A phenylalanine flanked by two prolines sits in a loop of the target, an MxaD family protein. Together with neighboring loops, strands and a helix, it forms a site that mixes hydrophobic and charged side chains. The binder is a nanobody, and both chains are numbered sequentially rather than by an antibody scheme.

Target sequence: MLKAQAQTVIIAPSNDVWELIGGFNSLPDWLPFIRESKLSEGGRVRTLQSHKGDKIIERLEGFSEDKTFYSYSIINAPFPVSSYLSTISVKAIDDKSCQVTWFGSFMADDSVKDSDVIELFTTIYSDGLKELSNNFV

Starting nanobody: DVQLVESGGGLVQPGGSLRLSCVASGFGFSVYTMGWVRQAPGKGLEWVSEIGWTGDTKYADSVKGRFAISRDNAKNTLYLQMNRLKPEDTAVYYCARGESFLNSFSYAGQGTQVTVSS

Co-folded model of the target and the binder:
């Protein structure tokens, strides 16, 4: 089981950050790689489209408003992974700052290098958190 | 830094064959769509072929049936086998990396010259 993780500190109250990112349908609001998101199956599935036009279909696996995290899996996506489970989490540091962590676990497809897949998702998470931080300057 | 180093070009007669190579470094080669673009004298860039991480291939109509793209992920190397070459295939050929979320390619190498002439 391979792992990738990124984290950042945001100078904003944790609840303000969670308000932006905590909705399963909110990715287009802060992640510029994603053009749109549509919910289905009672809100448990999101279908994302990138600007490239690829569909990424993901299922909500866990959610906590109180602990400000959610977890999701991939139903179908153009990535060389299986058994994908990822979590995005916001933790307060103090009244005016928080840490956001985005991490995942997965198996790499046999046709690709394990290290290449780890780098791909580490970059996706770190680039996404950089864009998130830009919303709270 | 992303590096792409093309080789295998040369002067060949019409109907001849060449095999181009591109050695990649500085990124996770195996998870990216890779492709070939070319630039004929006085012309813009033309997309030639691409290969995804699944091994699926696509070709421009002008080269279908004559060109074969392949990759070796262990060697971080992309190939283009060019058969039945025509004078119209004369160009500088560039190796290109597909972007993950944008409908675009980026390239960084100097390319390799292919000249098809009698």
């Amino acid at each position: 089981m391979l792992k990738a993780q990124a984290q950042t500190v945001i100078i904003a109250p944790s609840n303000d950050v969670w308000e932006l990112i905590g909705g399963f349908n909110s990715l287009p609001d802060w992640l510029p790689f994603i053009r749109e998101s549509k919910l289905s199956e009672g809100g448990r599935v999101r279908t994302l489209q990138s600007h490239k036009g690829d569909k990424i279909i993901e299922r909500l696996e866990g959610f906590s408003e109180d602990k400000t995290f959610y977890s999701y899996s991939i139903i179908n996506a153009p990535f060389p992974v299986s058994s994908y489970l990822s979590t995005i989490s916001v933790k307060a540091i103090d009244d005016k700052s928080c840490q956001v962590t985005w991490f995942g676990s997965f198996m790499a497809d046999d046709s690709v290098k394990d290290s290449d897949v780890i780098e791909l998702f580490t970059t996706i998470y770190s680039d996404g958190l950089k864009e998130l931080s830009n919303n709270f300057v | 830094d992303v590096q792409l180093v093309e080789s295998g070009g040369g002067l060949v007669q019409p109907g001849g064959s060449l095999r181009l190579s591109c050695v990649a470094s500085g990124f996770g080669f195996s998870v990216y769509t890779m492709g070939w673009v070319r630039q004929a004298p006085g012309k813009g860039l033309e997309w030639v072929s691409e290969i995804g991480w699944t091994g699926d291939t696509k070709y421009a109509d002008s080269v279908k049936g004559r060109f074969a793209i392949s990759r070796d992920n262990a060697k971080n190397t992309l190939y283009l086998q060019m058969n039945r070459l025509k004078p119209e295939d004369t160009a500088v050929y560039y190796c290109a990396r597909g972007e993950s979320f944008l409908n675009s390619f980026s390239y960084a190498g100097q390319g390799t010259q292919v000249t098809v002439s009698s």

Every structure and every effect on binding described here comes from computation, not from experiment. Each mutant is compared with the working design, meaning the best sequence so far.

## V31→L

The nanobody's V31, in its first binding loop (CDR1), nestles among target residues P80, V112, D116, V117 and L120. If it becomes leucine, the complex is predicted to form far less readily. The mutant cannot be placed reliably on the target, so its contacts are unknown. A plausible explanation is that the pocket fits valine closely and has no room for another carbon. V31 stays.

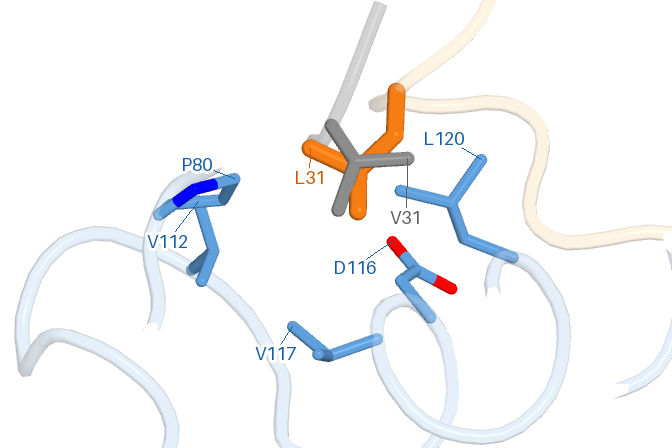
V31→L, with the old side chain in gray, the new one in orange, and target residues P80, V112, D116, V117 and L120 in blue. These views use one predicted model apiece and draw its polar contacts as dashes; the description keeps to bonds found in a majority of the models.

## F101→S

F101, in the nanobody's CDR3, rests against target F33, S50, F79 and I124, while its backbone hydrogen-bonds to that of target K52. On this prediction, F101→S would make binding weaker. No trustworthy arrangement of the complex emerges, but a small polar serine probably cannot replace a ring among these mostly hydrophobic neighbors. F101 is retained.

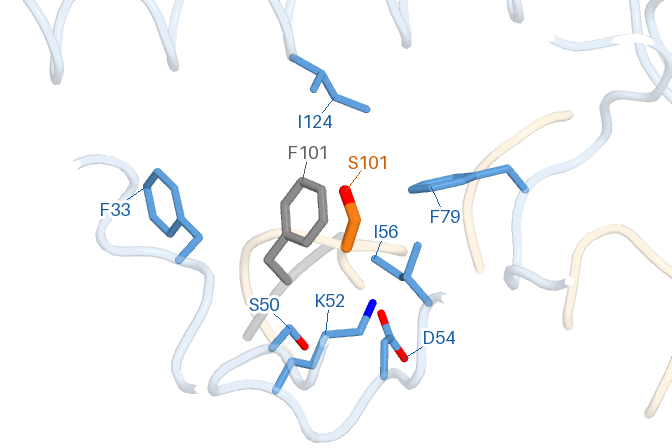
F101→S beside target F33, S50, K52, F79 and I124.

## F101→N

This mutation puts an amide in place of the same ring, next to target F33, F79 and I124. When F101→N is introduced into the working design, modelled binding declines sharply. The binding geometry is again uncertain. Burying an amide without hydrogen-bond partners is costly, which may explain the loss, and the working design is unchanged.

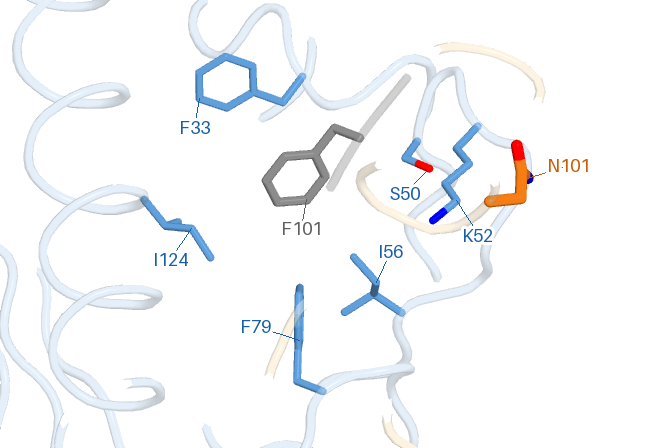
F101→N laid onto the earlier design's pose, with target F33, S50, K52, F79 and I124.

## G28→R

In CDR1, G28 makes a backbone hydrogen bond to E119 on the target helix. Compared with the working design, G28→R is predicted to reduce affinity greatly. There is no dependable structure to inspect. Arginine may crowd the helix, or the loop may need a backbone shape that glycine adopts more easily. G28 stays.

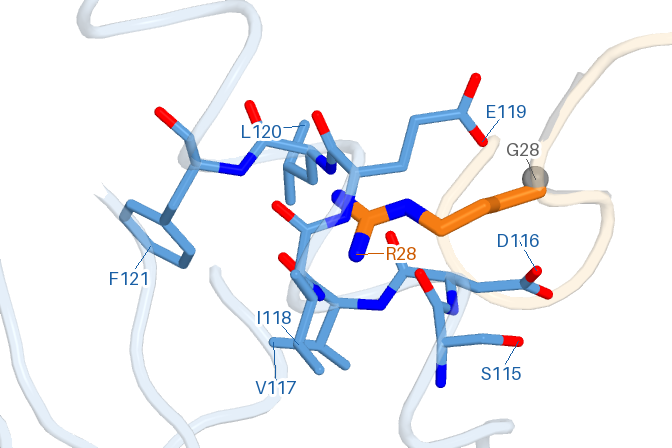
G28→R laid onto the earlier design's pose, alongside target residues S115 to F121.

## F27→Y

The nanobody's F27 only grazes target E119. Next to the working design, the F27→Y mutant is expected to bind about equally well. Tyrosine makes the same marginal contact, so its extra hydroxyl seems to find nothing useful to do. The mutation is not carried forward.

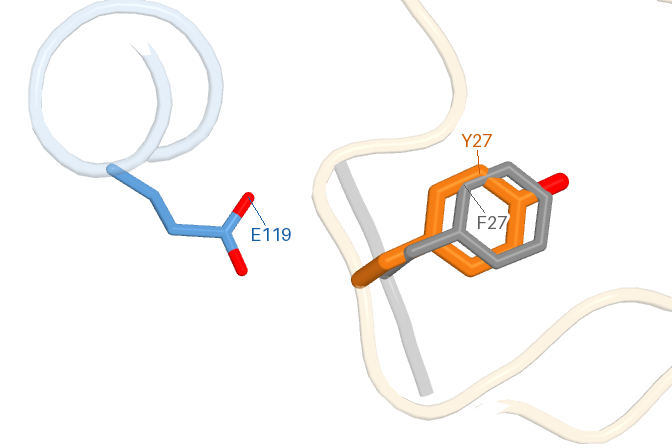
F27→Y near target E119.

## W53→Y

W53, in CDR2, lies across the target loop residues F79, P80, D109 and V112. With tyrosine in its place, the complex is computed to form much less readily. The mutant has no well-defined position on the target. Tyrosine is still aromatic, but its single ring may be too small to bridge these loops as tryptophan's fused rings do. W53 is kept.

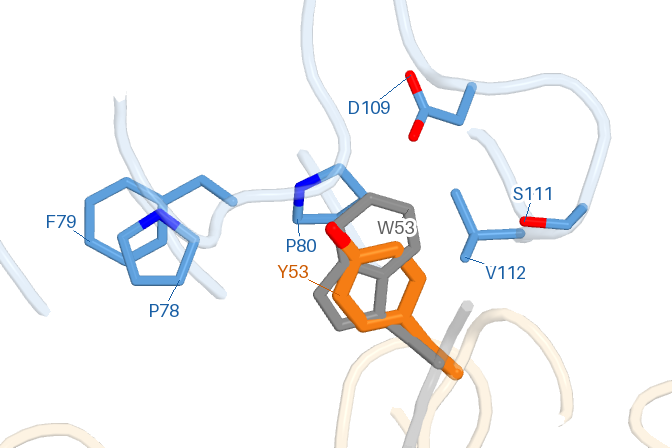
W53→Y with target P78, F79, P80, D109, S111 and V112.

## N103→P

In CDR3, N103 leans on target K52. On this prediction, N103→P would make binding much stronger. Proline leans on the same lysine, so the contacts alone do not explain the gain. Because its ring restricts backbone rotation, it may hold CDR3 in a shape suited to binding. P103 enters the working design.

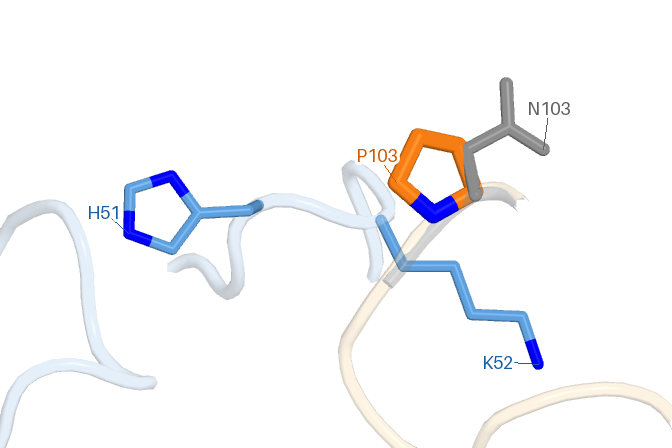
N103→P beside target H51 and K52.

## L102→E

The adjacent nanobody residue, L102, only brushes target H51 and K52. When L102→E is added to the working design, predicted binding improves. Glutamate now settles against H51. An acidic side chain probably suits this polar edge, with its histidine and positively charged lysine, better than leucine does, although no salt bridge is seen. E102 is carried forward with P103.

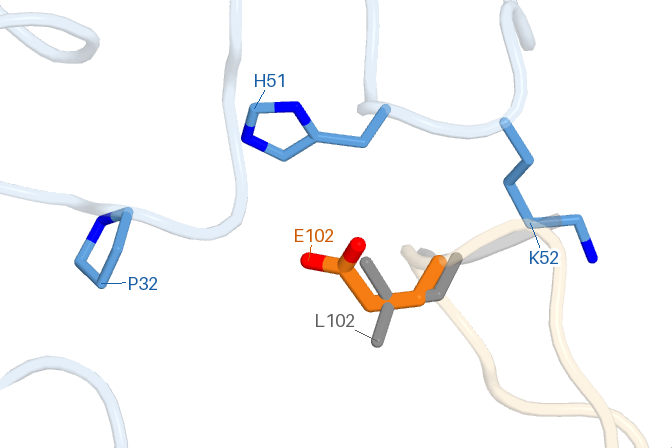
L102→E with target P32, H51 and K52.

## S100→Y

S100, also in CDR3, makes glancing contact with target K52, D54 and L120. Relative to the working design, S100→Y is predicted to enhance affinity. Tyrosine presses against target F79 and L120, and the nanobody's W53 gains a backbone hydrogen bond to target S111. The ring probably covers hydrophobic surface that serine is too short to bury. Y100 joins E102 and P103 in the working design.

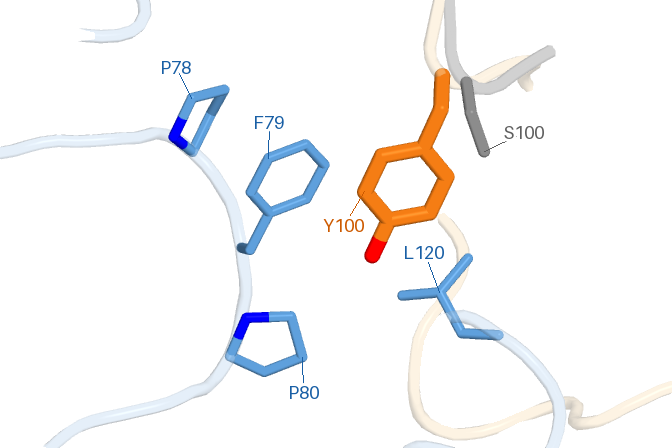
S100→Y with target P78, F79, P80 and L120.

## V31→I

Isoleucine keeps the branching of the nanobody's V31 but adds a carbon, in the pocket formed by target P80, V112, D116, V117 and L120. Next to the working design, the V31→I mutant is modelled to bind far worse. It loses the V117 contact and keeps the others. Taken with the leucine result, this suggests that a larger side chain cannot seat fully here, however hydrophobic it is. V31 stays.

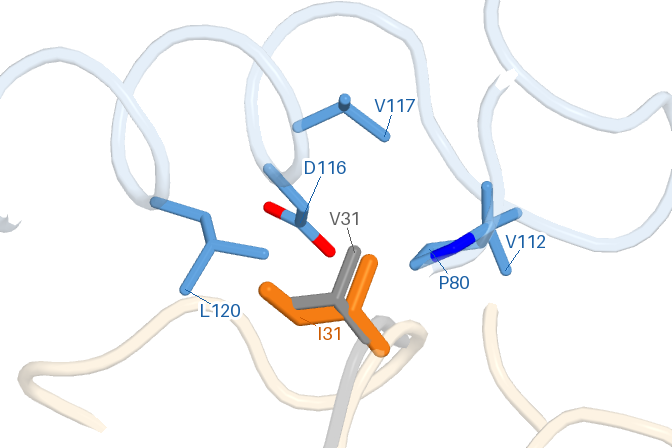
V31→I among target P80, V112, D116, V117 and L120.

## S30→N

S30, in CDR1, touches target V112 and hydrogen-bonds to the backbone of K113. It also makes side-chain and backbone hydrogen bonds with target D116. If it becomes asparagine, the complex is expected to form far less readily. N30 lies against V112 and K113 with none of those bonds. Nearby, the nanobody's V31 loses target V117, and W53 loses both its V112 contact and its bond to S111. The longer side chain seems to spoil the bonding geometry and unsettle its neighbors. S30 is retained.

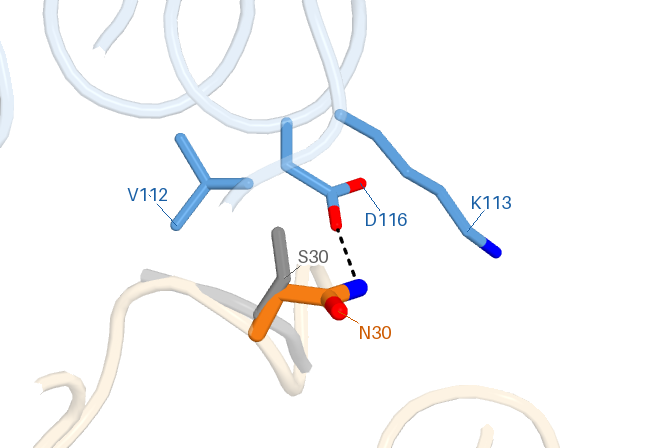
S30→N with target V112, K113 and D116.

## F27→N

Here a small polar side chain replaces the nanobody's F27, which scarcely reaches target E119. On this prediction, F27→N would weaken binding. Asparagine grazes E119 in the same way, so the interface contacts offer no explanation. Since tyrosine is tolerated, an aromatic ring may support CDR1 from within the nanobody. F27 stays.

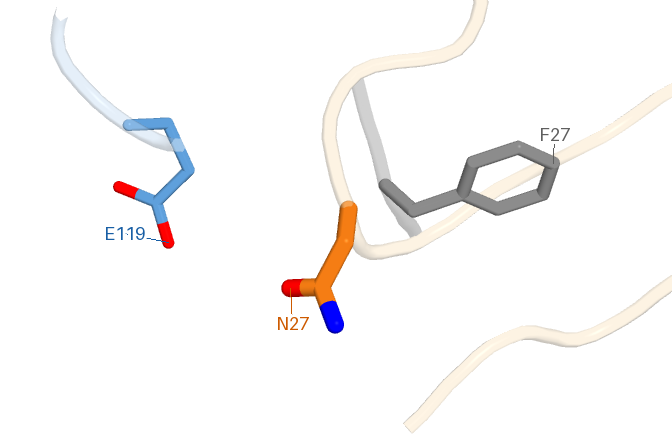
F27→N near target E119.

## F101→L

In the working design, F101 contacts target F33, S50, F79 and I124, and its backbone now pairs with those of both H51 and K52. When F101→L is introduced, computed binding declines steeply. Leucine keeps F33 and S50 but loses F79, I124 and the backbone bonds, and the nanobody's E102 comes away from target H51. Hydrophobicity alone appears insufficient without the reach and flat shape of the ring. F101 is kept.

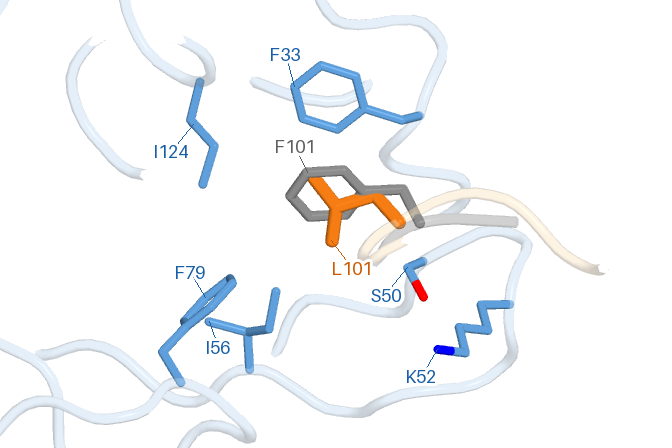
F101→L with target F33, S50, K52, F79 and I124.

## S30→G

Glycine removes the side chain that the nanobody's S30 uses to touch target V112 and bond to K113 and D116. Compared with the working design, S30→G is predicted to reduce affinity greatly. Only the backbone bond to D116 survives at this position, and the nanobody's W53 and N73 both lose their bonds to target S111. With a larger and a smaller replacement each costly, serine's precisely placed hydroxyl is probably what matters. S30 stays.

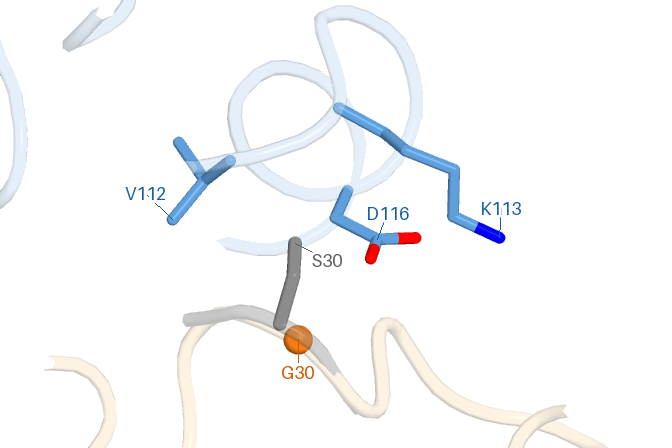
S30→G with target V112, K113 and D116.

## F101→A

Alanine strips the nanobody's F101 of the ring that meets target F33, S50, F79 and I124. Next to the working design, the F101→A mutant is predicted to bind worse. A101 touches only F33, and its backbone pairing is gone. The nanobody also loses the W53 bond to target S111 and the E102 contact with target H51. Its Y100 leaves target F79 for F33 and I124 and hydrogen-bonds to D127. Tyrosine may thus partly fill the vacated space, which could explain why small replacements at 101 cost less than leucine or asparagine. F101 is retained.

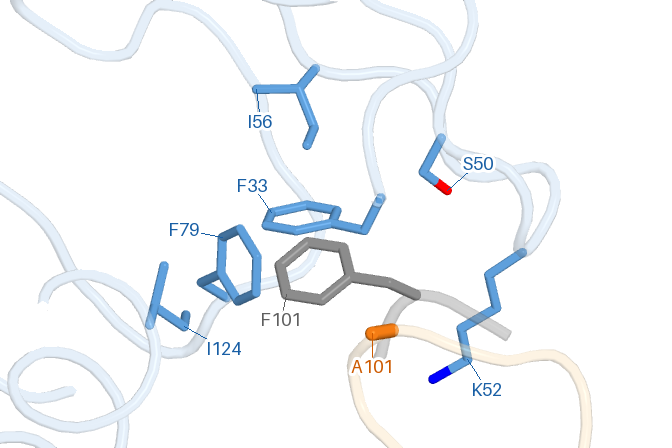
F101→A with target F33, S50, K52, F79 and I124.

## What the predictions favor

The best design overall carries S100→Y, L102→E and N103→P. It is predicted to bind far better than the starting nanobody, and its interface is modelled with confidence.

Final nanobody: DVQLVESGGGLVQPGGSLRLSCVASGFGFSVYTMGWVRQAPGKGLEWVSEIGWTGDTKYADSVKGRFAISRDNAKNTLYLQMNRLKPEDTAVYYCARGEYFEPSFSYAGQGTQVTVSS

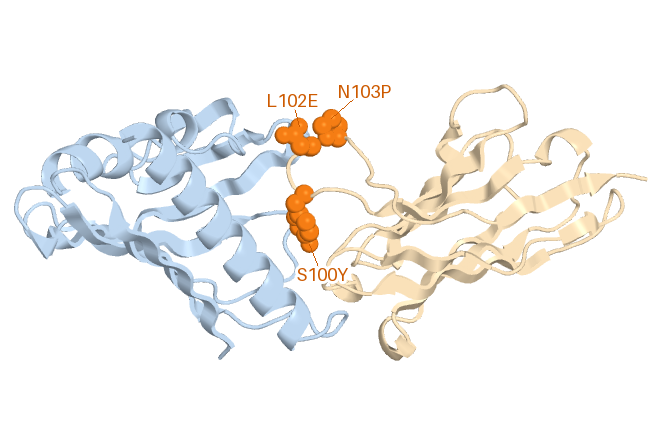
The whole final complex, with the target in pale blue, the nanobody in pale orange, and the side chains that differ from the start as orange spheres.

Against the target's helix and the loop leading into it, the predictions favor small, closely fitted binder residues: glycine at 28, serine at 30 to hydrogen-bond with target K113 and D116, and valine at 31 to fill the pocket. Binder N73 and N76 add hydrogen bonds to that loop, though no mutant tests them.

Around target F79, they favor aromatic rings on the binder: tryptophan at 53, tyrosine at 100 and phenylalanine at 101. Beside target H51 and K52, they favor glutamate at 102 and proline at 103, next to the backbone pairing made by F101. Binder position 27 accepts either phenylalanine or tyrosine.

The changes to avoid, on these predictions, are added bulk at 28 or 31, loss of the serine hydroxyl at 30, a smaller ring at 53, and a nonaromatic residue at 27 or 101. At the tightly fitted positions, even a mutation as conservative as V31→I carries a large predicted cost.